# Mutational steps in a nanobody designed against a DUF3805 protein

The target is a DUF3805 domain-containing protein from Gammaproteobacteria, possibly represented here by a single domain. Its site spans several strands, a helical region and nearby loops, combining aromatic and aliphatic surfaces with many acidic side chains.

Target sequence: MNQFYGKNWKIDLLPDWTGEHEEECSLVFHSEGIGALQISSYSKDGAVTDEDLKGLAQEHLEAGAKLIDVEAGDFKGFTLAFGVKGEFWQLWYVANGPRALFMTYNCDESDRADLPPTF

Starting nanobody (VHH) sequence: DVQLVESGGGLVQAGGSLRLSCAASGFTFSKNQMYWGRQAPGKGREWVSFITARRGSAAYASSVKGRFTISRDNAKNTLYLQMNNLKPEDTALYYCAKPNVENFTPYMSWGQGTQVTVSS

Structure prediction before any mutation:
Amino acid sequence: MNQFYGKNWKIDLLPDWTGEHEEECSLVFHSEGIGALQISSYSKDGAVTDEDLKGLAQEHLEAGAKLIDVEAGDFKGFTLAFGVKGEFWQLWYVANGPRALFMTYNCDESDRADLPPTF
Amino acid sequence: DVQLVESGGGLVQAGGSLRLSCAASGFTFSKNQMYWGRQAPGKGREWVSFITARRGSAAYASSVKGRFTISRDNAKNTLYLQMNNLKPEDTALYYCAKPNVENFTPYMSWGQGTQVTVSS
């Protein structure tokens, strides 16, 4: 089992999962490509609050999305999901002190049960 | 504005080959992972392959692995899909796509598609 590191985060990779850093985000994906996870990290002066995280998801809240509280290691926040034209998206908005992660996972709707395990 | 224009589709006999192209504009192609997807008549869209921006690492759906090859030419802002040993079940409208994030909301930009028809 390999670990994949960002500046302020890490994730354990299952076999056949690959991590690569791109300019705008980090990618985690399966060798047979059932889905890809995009990880972006941010910092602010002072702690990221629940209100700050909900502000980031404002458009989803206005569209009626249900937020589910979540913990991802030392990060806390919420997740939401939606489908569009046969594509499944899962989003995470999580924070730890002054640091925030925005993570997105996309796959075909038929493959949604194969989401990657814990980050 | 993101523009993705596919070409290279056509009618081909089973066992044949085609090479699809996707001309990209309106964004920095070299910084974006790129995708191919397809939609067969009467079915939902399925992804086919993607390629990362920096390393050019590729992933494939199991149904096409070993037969299809994704590649990119960053100097020409062009994405390719080489399709070998084509089968009738590969008949579909093939699209290239890129992910976007606006206001912490992801979405895919899709091209108009190019038709691939594989006769038995």
């Amino acid at each position: 089992m390999n670990q994949f590191y960002g500046k302020n985060w890490k994730i354990d990779l299952l076999p056949d999962w690959t991590g690569e850093h791109e300019e705008e985000c980090s990618l985690v994906f399966h060798s047979e490509g059932i889905g890809a996870l995009q990880i972006s990290s941010y910092s602010k002066d002072g702690a990221v609050t629940d209100e700050d995280l909900k502000g980031l998801a404002q458009e989803h809240l206005e569209a009626g999305a249900k937020l589910i509280d979540v913990e991802a290691g030392d990060f806390k926040g919420f997740t939401l999901a939606f489908g569009v034209k046969g594509e499944f998206w899962q989003l995470w908005y999580v924070a730890n002190g002054p640091r925030a992660l925005f993570m997105t996972y996309n796959c075909d709707e038929s493959d949604r049960a194969d989401l990657p395990p814990t980050f | 504005d993101v523009q993705l224009v596919e070409s290279g589709g056509g009618l081909v006999q089973a066992g044949g080959s085609l090479r699809l192209s996707c001309a990209a504009s309106g964004f920095t192609f070299s910084k974006n992972q790129m995708y191919w997807g397809r939609q067969a008549p009467g079915k939902g869209r399925e992804w086919v392959s993607f390629i990362t921006a920096r390393r050019g690492s590729a992933a494939y759906a199991s149904s096409v692995k070993g037969r299809f090859t994704i590649s990119r030419d960053n100097a020409k802002n062009t994405l390719y899909l080489q399709m070998n040993n084509l089968k009738p079940e590969d008949t579909a409208l093939y699209y290239c796509a890129k992910p976007n994030v606006e206001n912490f909301t992801p979405y895919m930009s899709w091209g108009q598609g190019t038709q691939v028809t594989v006769s038995s």

Numbering is sequential along each chain and follows no antibody scheme. Initially, the binder's CDR1 and CDR2 loops face target Glu20, Glu22, Glu23, Leu27 and Phe29. CDR3 covers a hydrophobic patch that includes target Tyr42, Leu56, Trp89 and Phe102, and reaches the target's helical Glu59 and His60.

All structures and binding effects here, however reasonable, are computed rather than measured. Each step mutates the working design, meaning the best so far, and is compared with it.

## 1. Positions 50 and 57

CDR2 receives methionine in place of Phe50, which contacts target Phe29 and Ala36, and threonine in place of Ser57, which hydrogen-bonds to target Glu20. Predicted affinity rises, and both mutations are kept.

Met50 lies against target Leu27 and Phe29. Thr57 retains the hydrogen bond and also rests on target Glu20 and Phe29. Its extra methyl group may improve the fit, but the two contributions cannot be separated.

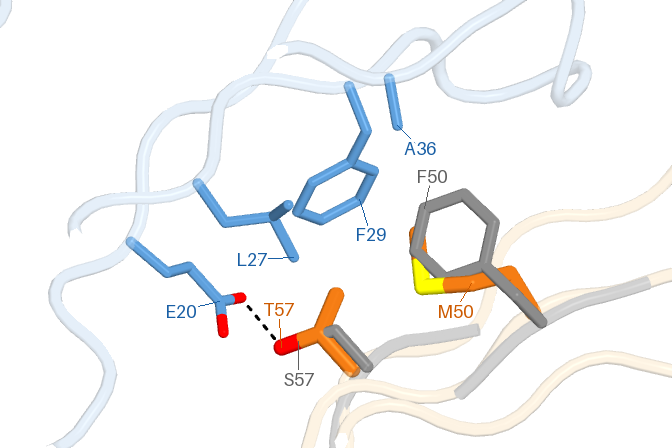
Methionine and threonine in place of Phe50 and Ser57 (old side chains gray, new orange), with target Glu20, Leu27, Phe29 and Ala36 in blue. Only one of the repeated predictions is pictured each time, with dashes for its possible hydrogen bonds; the text follows the consensus of the predictions, so the two can differ.

## 2. Position 104

This step puts leucine in place of Phe104, a CDR3 residue that sits against target Tyr42, Leu56 and Phe102 and hydrogen-bonds through its backbone to target Tyr93. The variant scores below the working design and is dropped.

Leu104 keeps target Leu56 and Phe102 but loses Tyr42 and Tyr93. The smaller, branched side chain probably fills this aromatic patch less well than a ring.

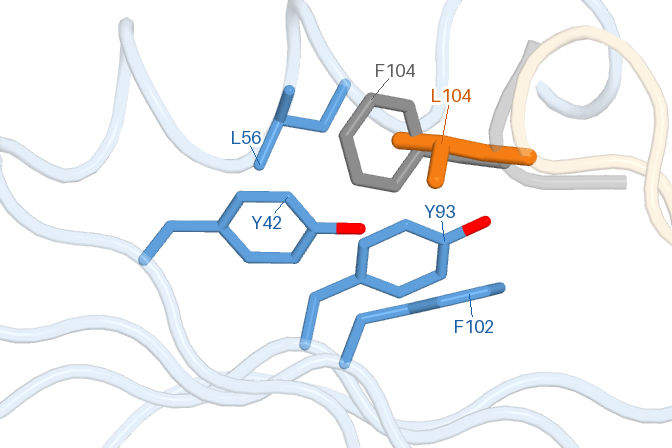
Leucine in place of Phe104, with target Tyr42, Leu56, Tyr93 and Phe102.

## 3. Position 53

Arginine is tried in place of Ala53, whose backbone in CDR2 hydrogen-bonds to target Glu22. Computed binding goes down sharply, so alanine stays.

Arg53 forms a salt bridge with target Glu22, but the backbone bonds from binder residues 53 and 54 to that glutamate disappear. The long side chain may disturb the loop's close approach, outweighing the complementary charge.

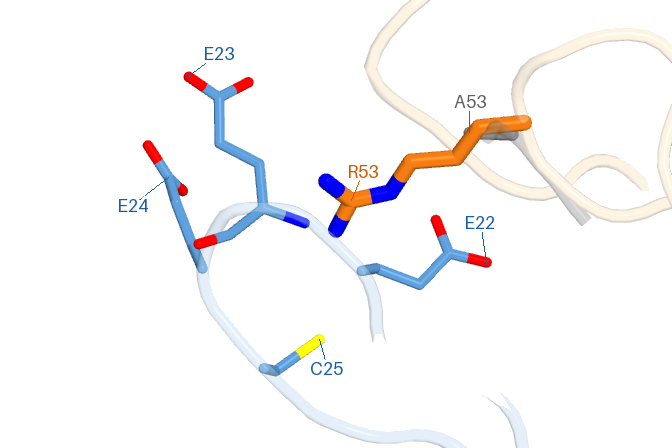
Arginine in place of Ala53, with target Glu22, Glu23, Glu24 and Cys25.

## 4. Position 107

CDR3 takes isoleucine in place of Tyr107, which only grazes target Trp89. The mutation is predicted to diminish binding greatly and is discarded.

Ile107 is equally peripheral, but binder Asn103 and Thr105 lose their hydrogen bonds to target Glu59 and His60, respectively. This suggests that the tyrosine supports the shape of CDR3.

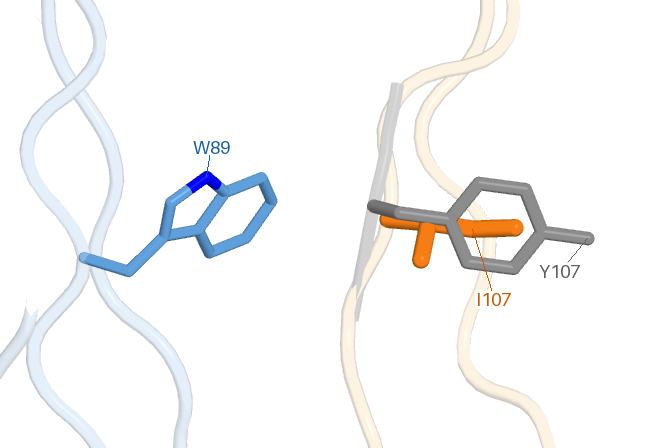
Isoleucine in place of Tyr107, with target Trp89.

## 5. Positions 54, 55 and 106

Phenylalanines go in place of Arg54 and Arg55, which contact target Glu22 and Glu20, respectively. Asparagine goes in place of Pro106, which nestles among target Phe82, Trp89, Leu91 and Thr104. The variant scores far below the working design and is set aside.

No reliable binding pose emerges, so new contacts cannot be described. Removing positive charges beside glutamates and placing an amide on a hydrophobic surface are both possible causes.

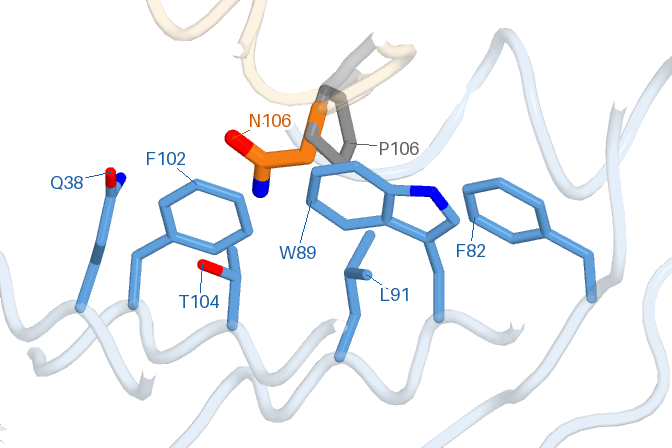
Asparagine in place of Pro106, with target residues including Phe82, Trp89, Leu91 and Thr104.

## 6. Position 54

The mutation is tyrosine in place of Arg54, which leans on target Glu22 and bonds to it through the backbone. Predicted affinity is essentially unchanged, and arginine remains.

Tyr54 preserves the backbone hydrogen bond, though not the packing. A positive side chain therefore appears dispensable here.

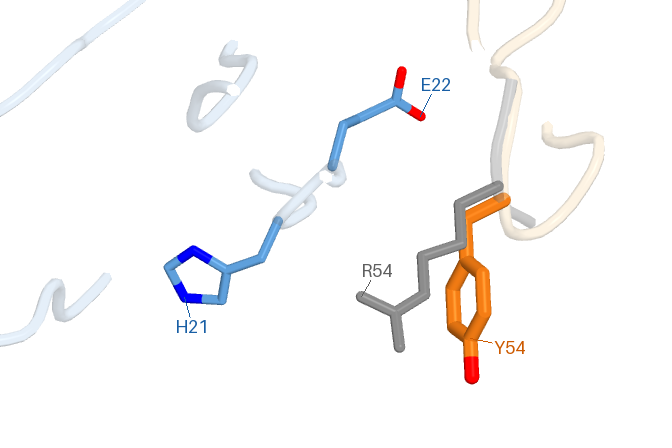
Tyrosine in place of Arg54, with target His21 and Glu22.

## 7. Position 33

CDR1 receives arginine in place of Gln33, which rests on target Leu27. Computed binding goes up, and Arg33 joins the working design.

Arginine keeps that contact and adds a hydrogen bond to target Gln38, although binder Arg54 loses its backbone bond to target Glu22. Longer reach and a charge suited to the acidic surroundings are likely advantages.

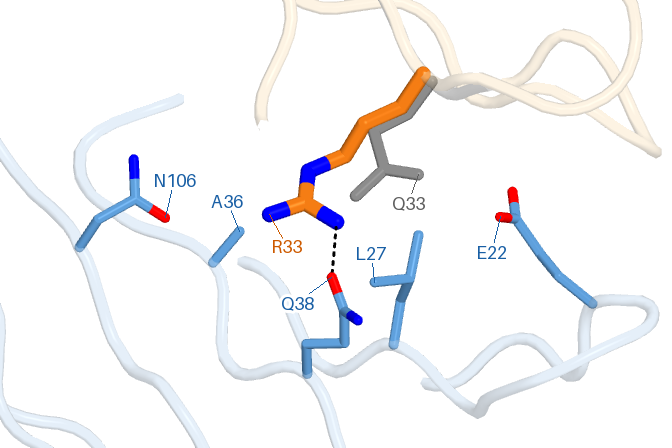
Arginine in place of Gln33, with target Glu22, Leu27, Ala36, Gln38 and Asn106.

## 8. Position 53

Tyrosine is tried in place of Ala53, whose backbone still bonds to target Glu22. Predicted affinity falls steeply, and alanine is retained.

Tyr53 lies against target Glu22 and hydrogen-bonds to the backbone of target Glu23, but the original bond is gone. As with arginine, bulk seems to interfere with the seating of this loop.

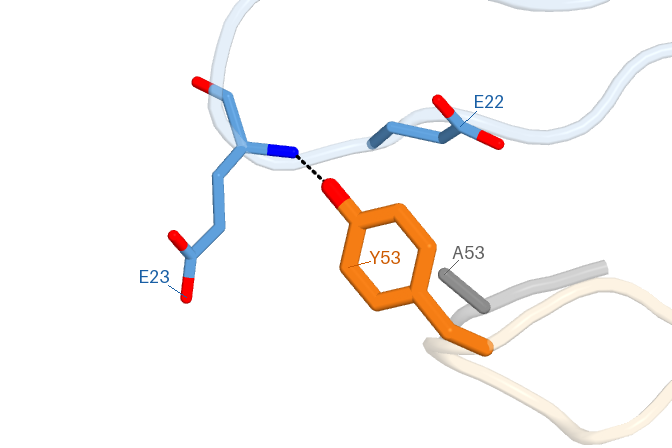
Tyrosine in place of Ala53, with target Glu22 and Glu23.

## 9. Position 104

This step puts tryptophan in place of Phe104, amid target Tyr42, Leu56 and Phe102. It scores about level with the working design, which keeps phenylalanine.

Trp104 makes the same contacts, including the backbone bond to target Tyr93. The patch apparently accepts a larger ring system without rewarding it.

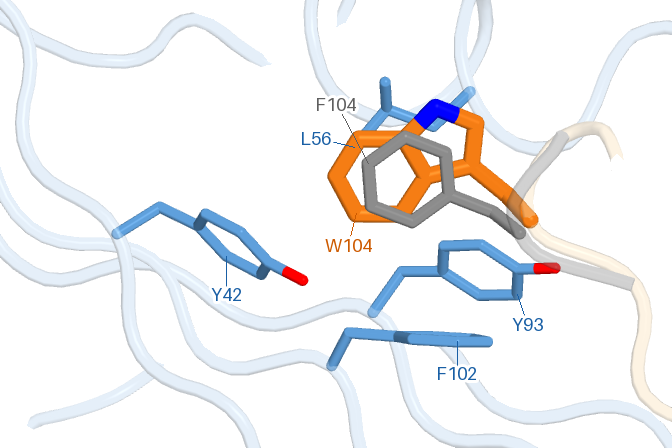
Tryptophan in place of Phe104, with target Tyr42, Leu56, Tyr93 and Phe102.

## 10. Position 104

With Arg33 now present, leucine again goes in place of Phe104, which engages target Tyr42, Leu56, Tyr93 and Phe102. Computed binding goes down, and phenylalanine stays.

Leu104 gains a backbone bond to target His60 but loses target Tyr42 and Tyr93. The bonds from binder Asn103 and Thr105 to target Glu59 and His60, respectively, also lapse. An aromatic ring may help position the whole loop.

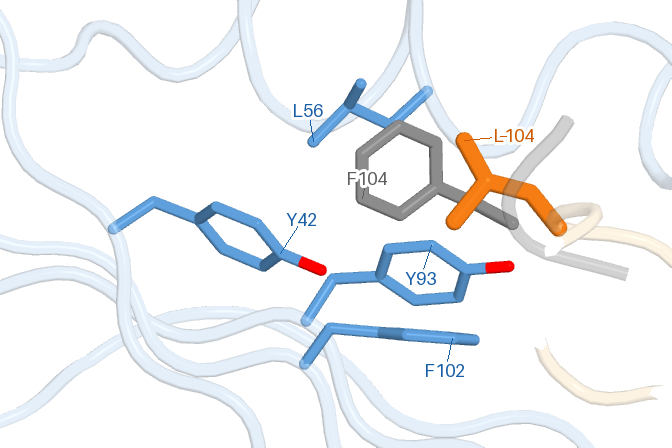
Leucine in place of Phe104, beside target Tyr42, Leu56, Tyr93 and Phe102.

## 11. Positions 104, 105 and 107

CDR3 takes methionine in place of Phe104, leucine in place of Thr105 and valine in place of Tyr107. Phe104 occupies the hydrophobic patch, Thr105 hydrogen-bonds to target Glu59 and His60, and Tyr107 skims target Trp89. The combination is predicted to diminish binding greatly and is not kept.

Met104 leaves the patch, and Leu105 touches target His60 without hydrogen bonding. Losing both rings fits the earlier results, though no single mutation can be blamed.

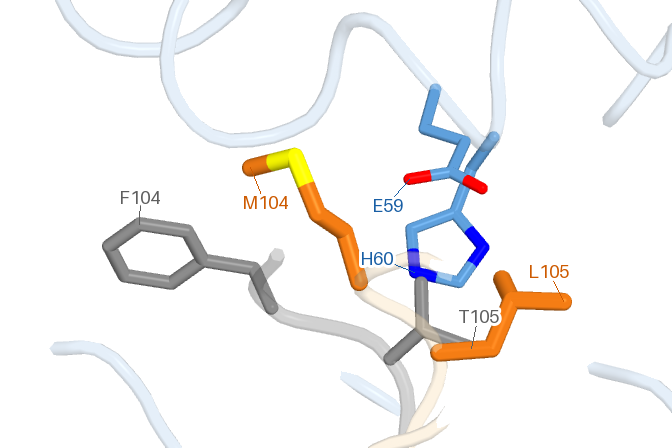
Methionine and leucine in place of Phe104 and Thr105, with target Glu59 and His60 and the old binder overlaid on the new pose.

## 12. Position 103

Arginine goes in place of Asn103, a CDR3 residue hydrogen-bonded to target Glu59. Predicted affinity falls, so asparagine remains.

Arg103 finds no stable partner, and binder Thr105 loses its bond to target His60. Despite its opposite charge, arginine may be too long to meet the glutamate from this position.

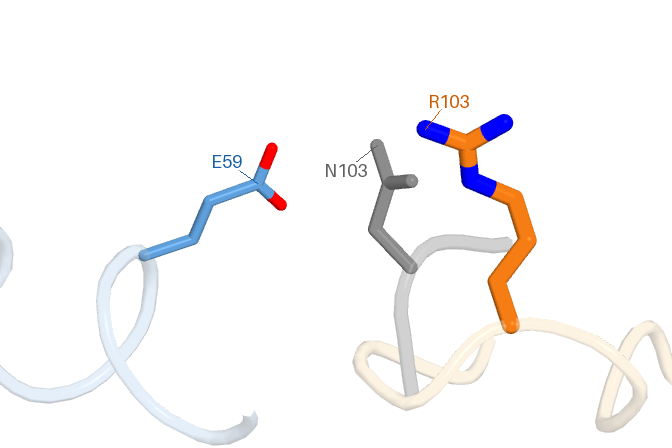
Arginine in place of Asn103, with target Glu59.

## 13. Positions 32, 101 and 106

This step puts aspartate in place of Asn32, isoleucine in place of Val101 and alanine in place of Pro106. Asn32 in CDR1 has no lasting target contact, while Val101 touches target Phe102 and Pro106 meets target Phe82, Trp89, Leu91 and Thr104. Together they are predicted to boost binding, and all three are adopted.

Ile101 spreads across target Gln38, Trp89, Phe102 and Thr104, Ala106 keeps only target Trp89, and Asp32 remains unengaged. Broader packing at 101 may offset the reduced contact at 106 and the loss of binder Asn103's bond to target Glu59, but no mutation is tested alone.

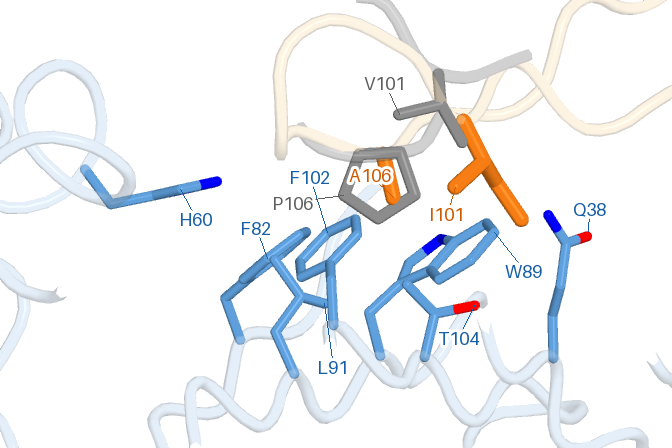
Isoleucine and alanine in place of Val101 and Pro106, with target residues including Gln38, Trp89, Phe102 and Thr104.

## 14. Positions 35, 104 and 107

The mutations are asparagine in place of Tyr35, leucine in place of Phe104 and arginine in place of Tyr107. Tyr35 in CDR1 brushes target Ala36 and Asn106, Phe104 fills its patch, and Tyr107 lightly contacts target Trp89. Computed binding goes down markedly, and none is retained.

Here Leu104 preserves phenylalanine's contacts. Asn35 has no steady partner, Arg107 stays marginal, and binder Ile101 loses target Trp89. These changes do not readily explain so large a drop; the tyrosines may provide internal support.

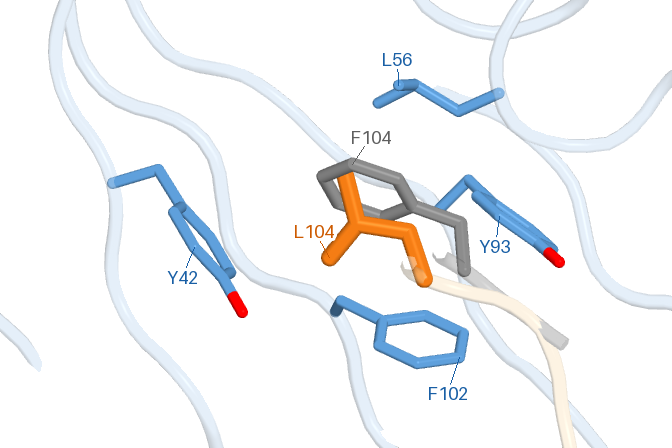
Leucine in place of Phe104, shown with target Tyr42, Leu56, Tyr93 and Phe102.

## 15. Positions 31, 57 and 108

Tyrosines go in place of Lys31 and Met108, and histidine in place of Thr57. Lys31 grazes target Glu23 and Glu24, Thr57 bonds to target Glu20 and touches target Phe29, and Met108 lies on target Glu87 and Trp89. The variant scores far below the working design and is dropped.

Tyr31 contacts target Glu23, and His57 loses target Glu20. Tyr108 hydrogen-bonds to target Asn106, while binder Arg33 loses its bond to that residue. The binder's framework Arg45 gives up its salt bridge with target Glu87 and sits near the positive target Lys85. The disrupted polar pairings probably outweigh the new contacts.

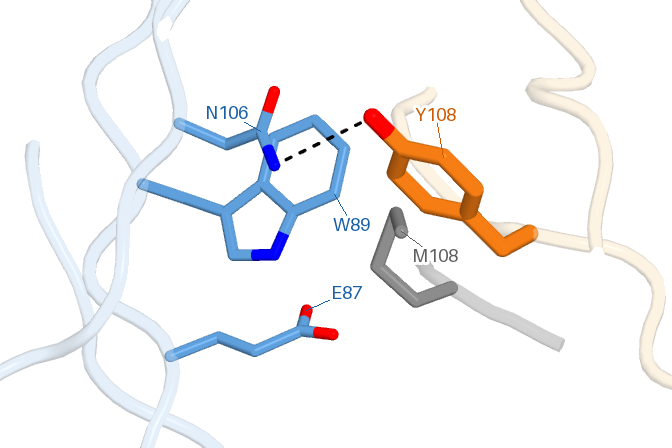
Tyrosine in place of Met108, with target Glu87, Trp89 and Asn106.

## 16. Positions 50, 54 and 105

The binder receives lysine in place of Met50 and isoleucines in place of Arg54 and Thr105. Met50 rests on target Phe29, Arg54 engages target Glu22, and Thr105 now only skirts target Glu59, His60, Leu91 and Phe102. Predicted affinity falls sharply, leaving the working design unchanged.

Lys50 trades its packing for a bond to the backbone of target Gly33, Ile54 loses the backbone bond to target Glu22, and Ile105 lies against target Glu59 and His60. Binder Thr52 and Thr57 also lose packing, so a loosened CDR2 is one plausible explanation.

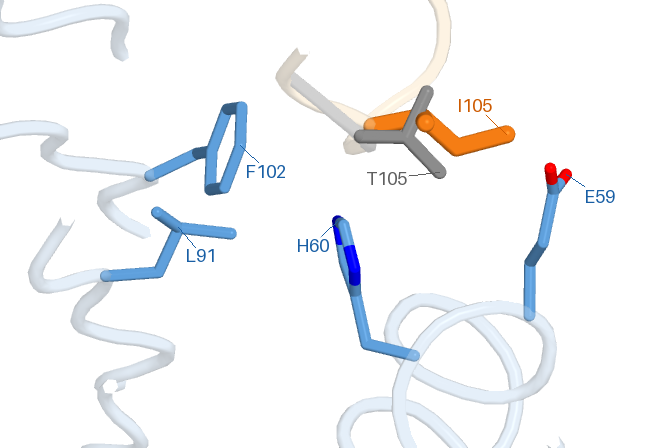
Isoleucine in place of Thr105, with target Glu59, His60, Leu91 and Phe102.

## 17. Position 29

Aspartate goes in place of the binder's Phe29, a CDR1 residue without persistent target contact. Computed binding goes up, and the mutation is kept.

Asp29 also lacks a steady partner. Elsewhere, binder Arg33 gains contact with target Ala36, binder Trp47 exchanges its bond to target Asp108 for one to target Glu87, and binder Trp110 loses its bond to that glutamate. The benefit seems indirect, and the contacts do not establish its cause.

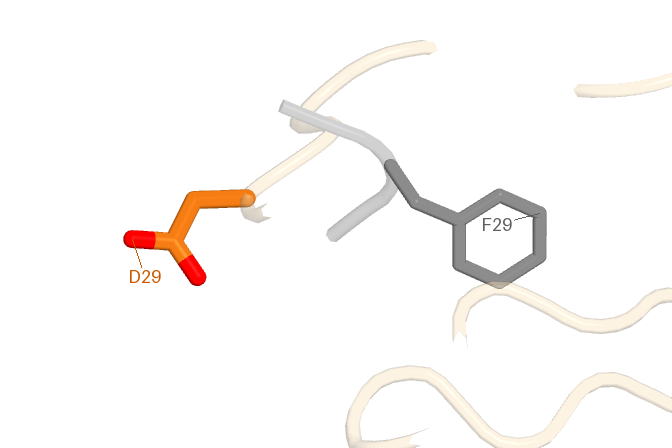
Aspartate in place of binder Phe29, with the old binder overlaid on the new pose and no target residue near enough to draw.

## The resulting design and the target's preferences

The best design comes from step 17 and scores far above the start. It carries Asp29, Asp32, Arg33, Met50, Thr57, Ile101 and Ala106, and its interface is predicted with confidence.

Final sequence: DVQLVESGGGLVQAGGSLRLSCAASGFTDSKDRMYWGRQAPGKGREWVSMITARRGTAAYASSVKGRFTISRDNAKNTLYLQMNNLKPEDTALYYCAKPNIENFTAYMSWGQGTQVTVSS

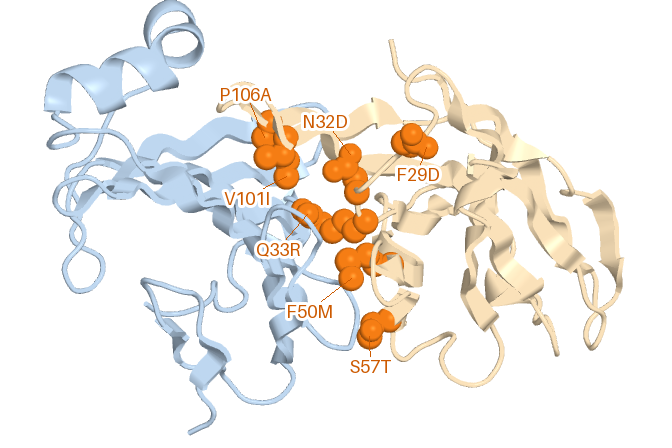
The final complex, with the target pale blue, the binder pale orange and side chains that differ from the start as orange spheres.

In CDR3, the predictions favor phenylalanine or tryptophan at 104, against target Tyr42, Leu56 and Phe102. Nonpolar binder residues Ile101, Ala106 and Met108 surround target Trp89. Asparagine is preferred to arginine at 103, and tyrosine to isoleucine at 107 despite little direct contact.

In CDR2, they favor a small residue at 53, with its backbone bonded to target Glu22. Threonines at 52 and 57 hydrogen-bond to target Glu20 and join the hydrophobic Met50 on target Phe29, while position 54 accepts arginine or tyrosine. In CDR1, they favor arginine at 33, reaching target Gln38 and Asn106, and aspartate at 29 for unclear reasons. Positions 32, 50, 57, 101 and 106 change only in combinations, so their individual preferences are less certain.

The predictions argue against bulk at 53, aliphatic replacements for the rings at 104 and 107, and adding arginine merely because a glutamate lies nearby.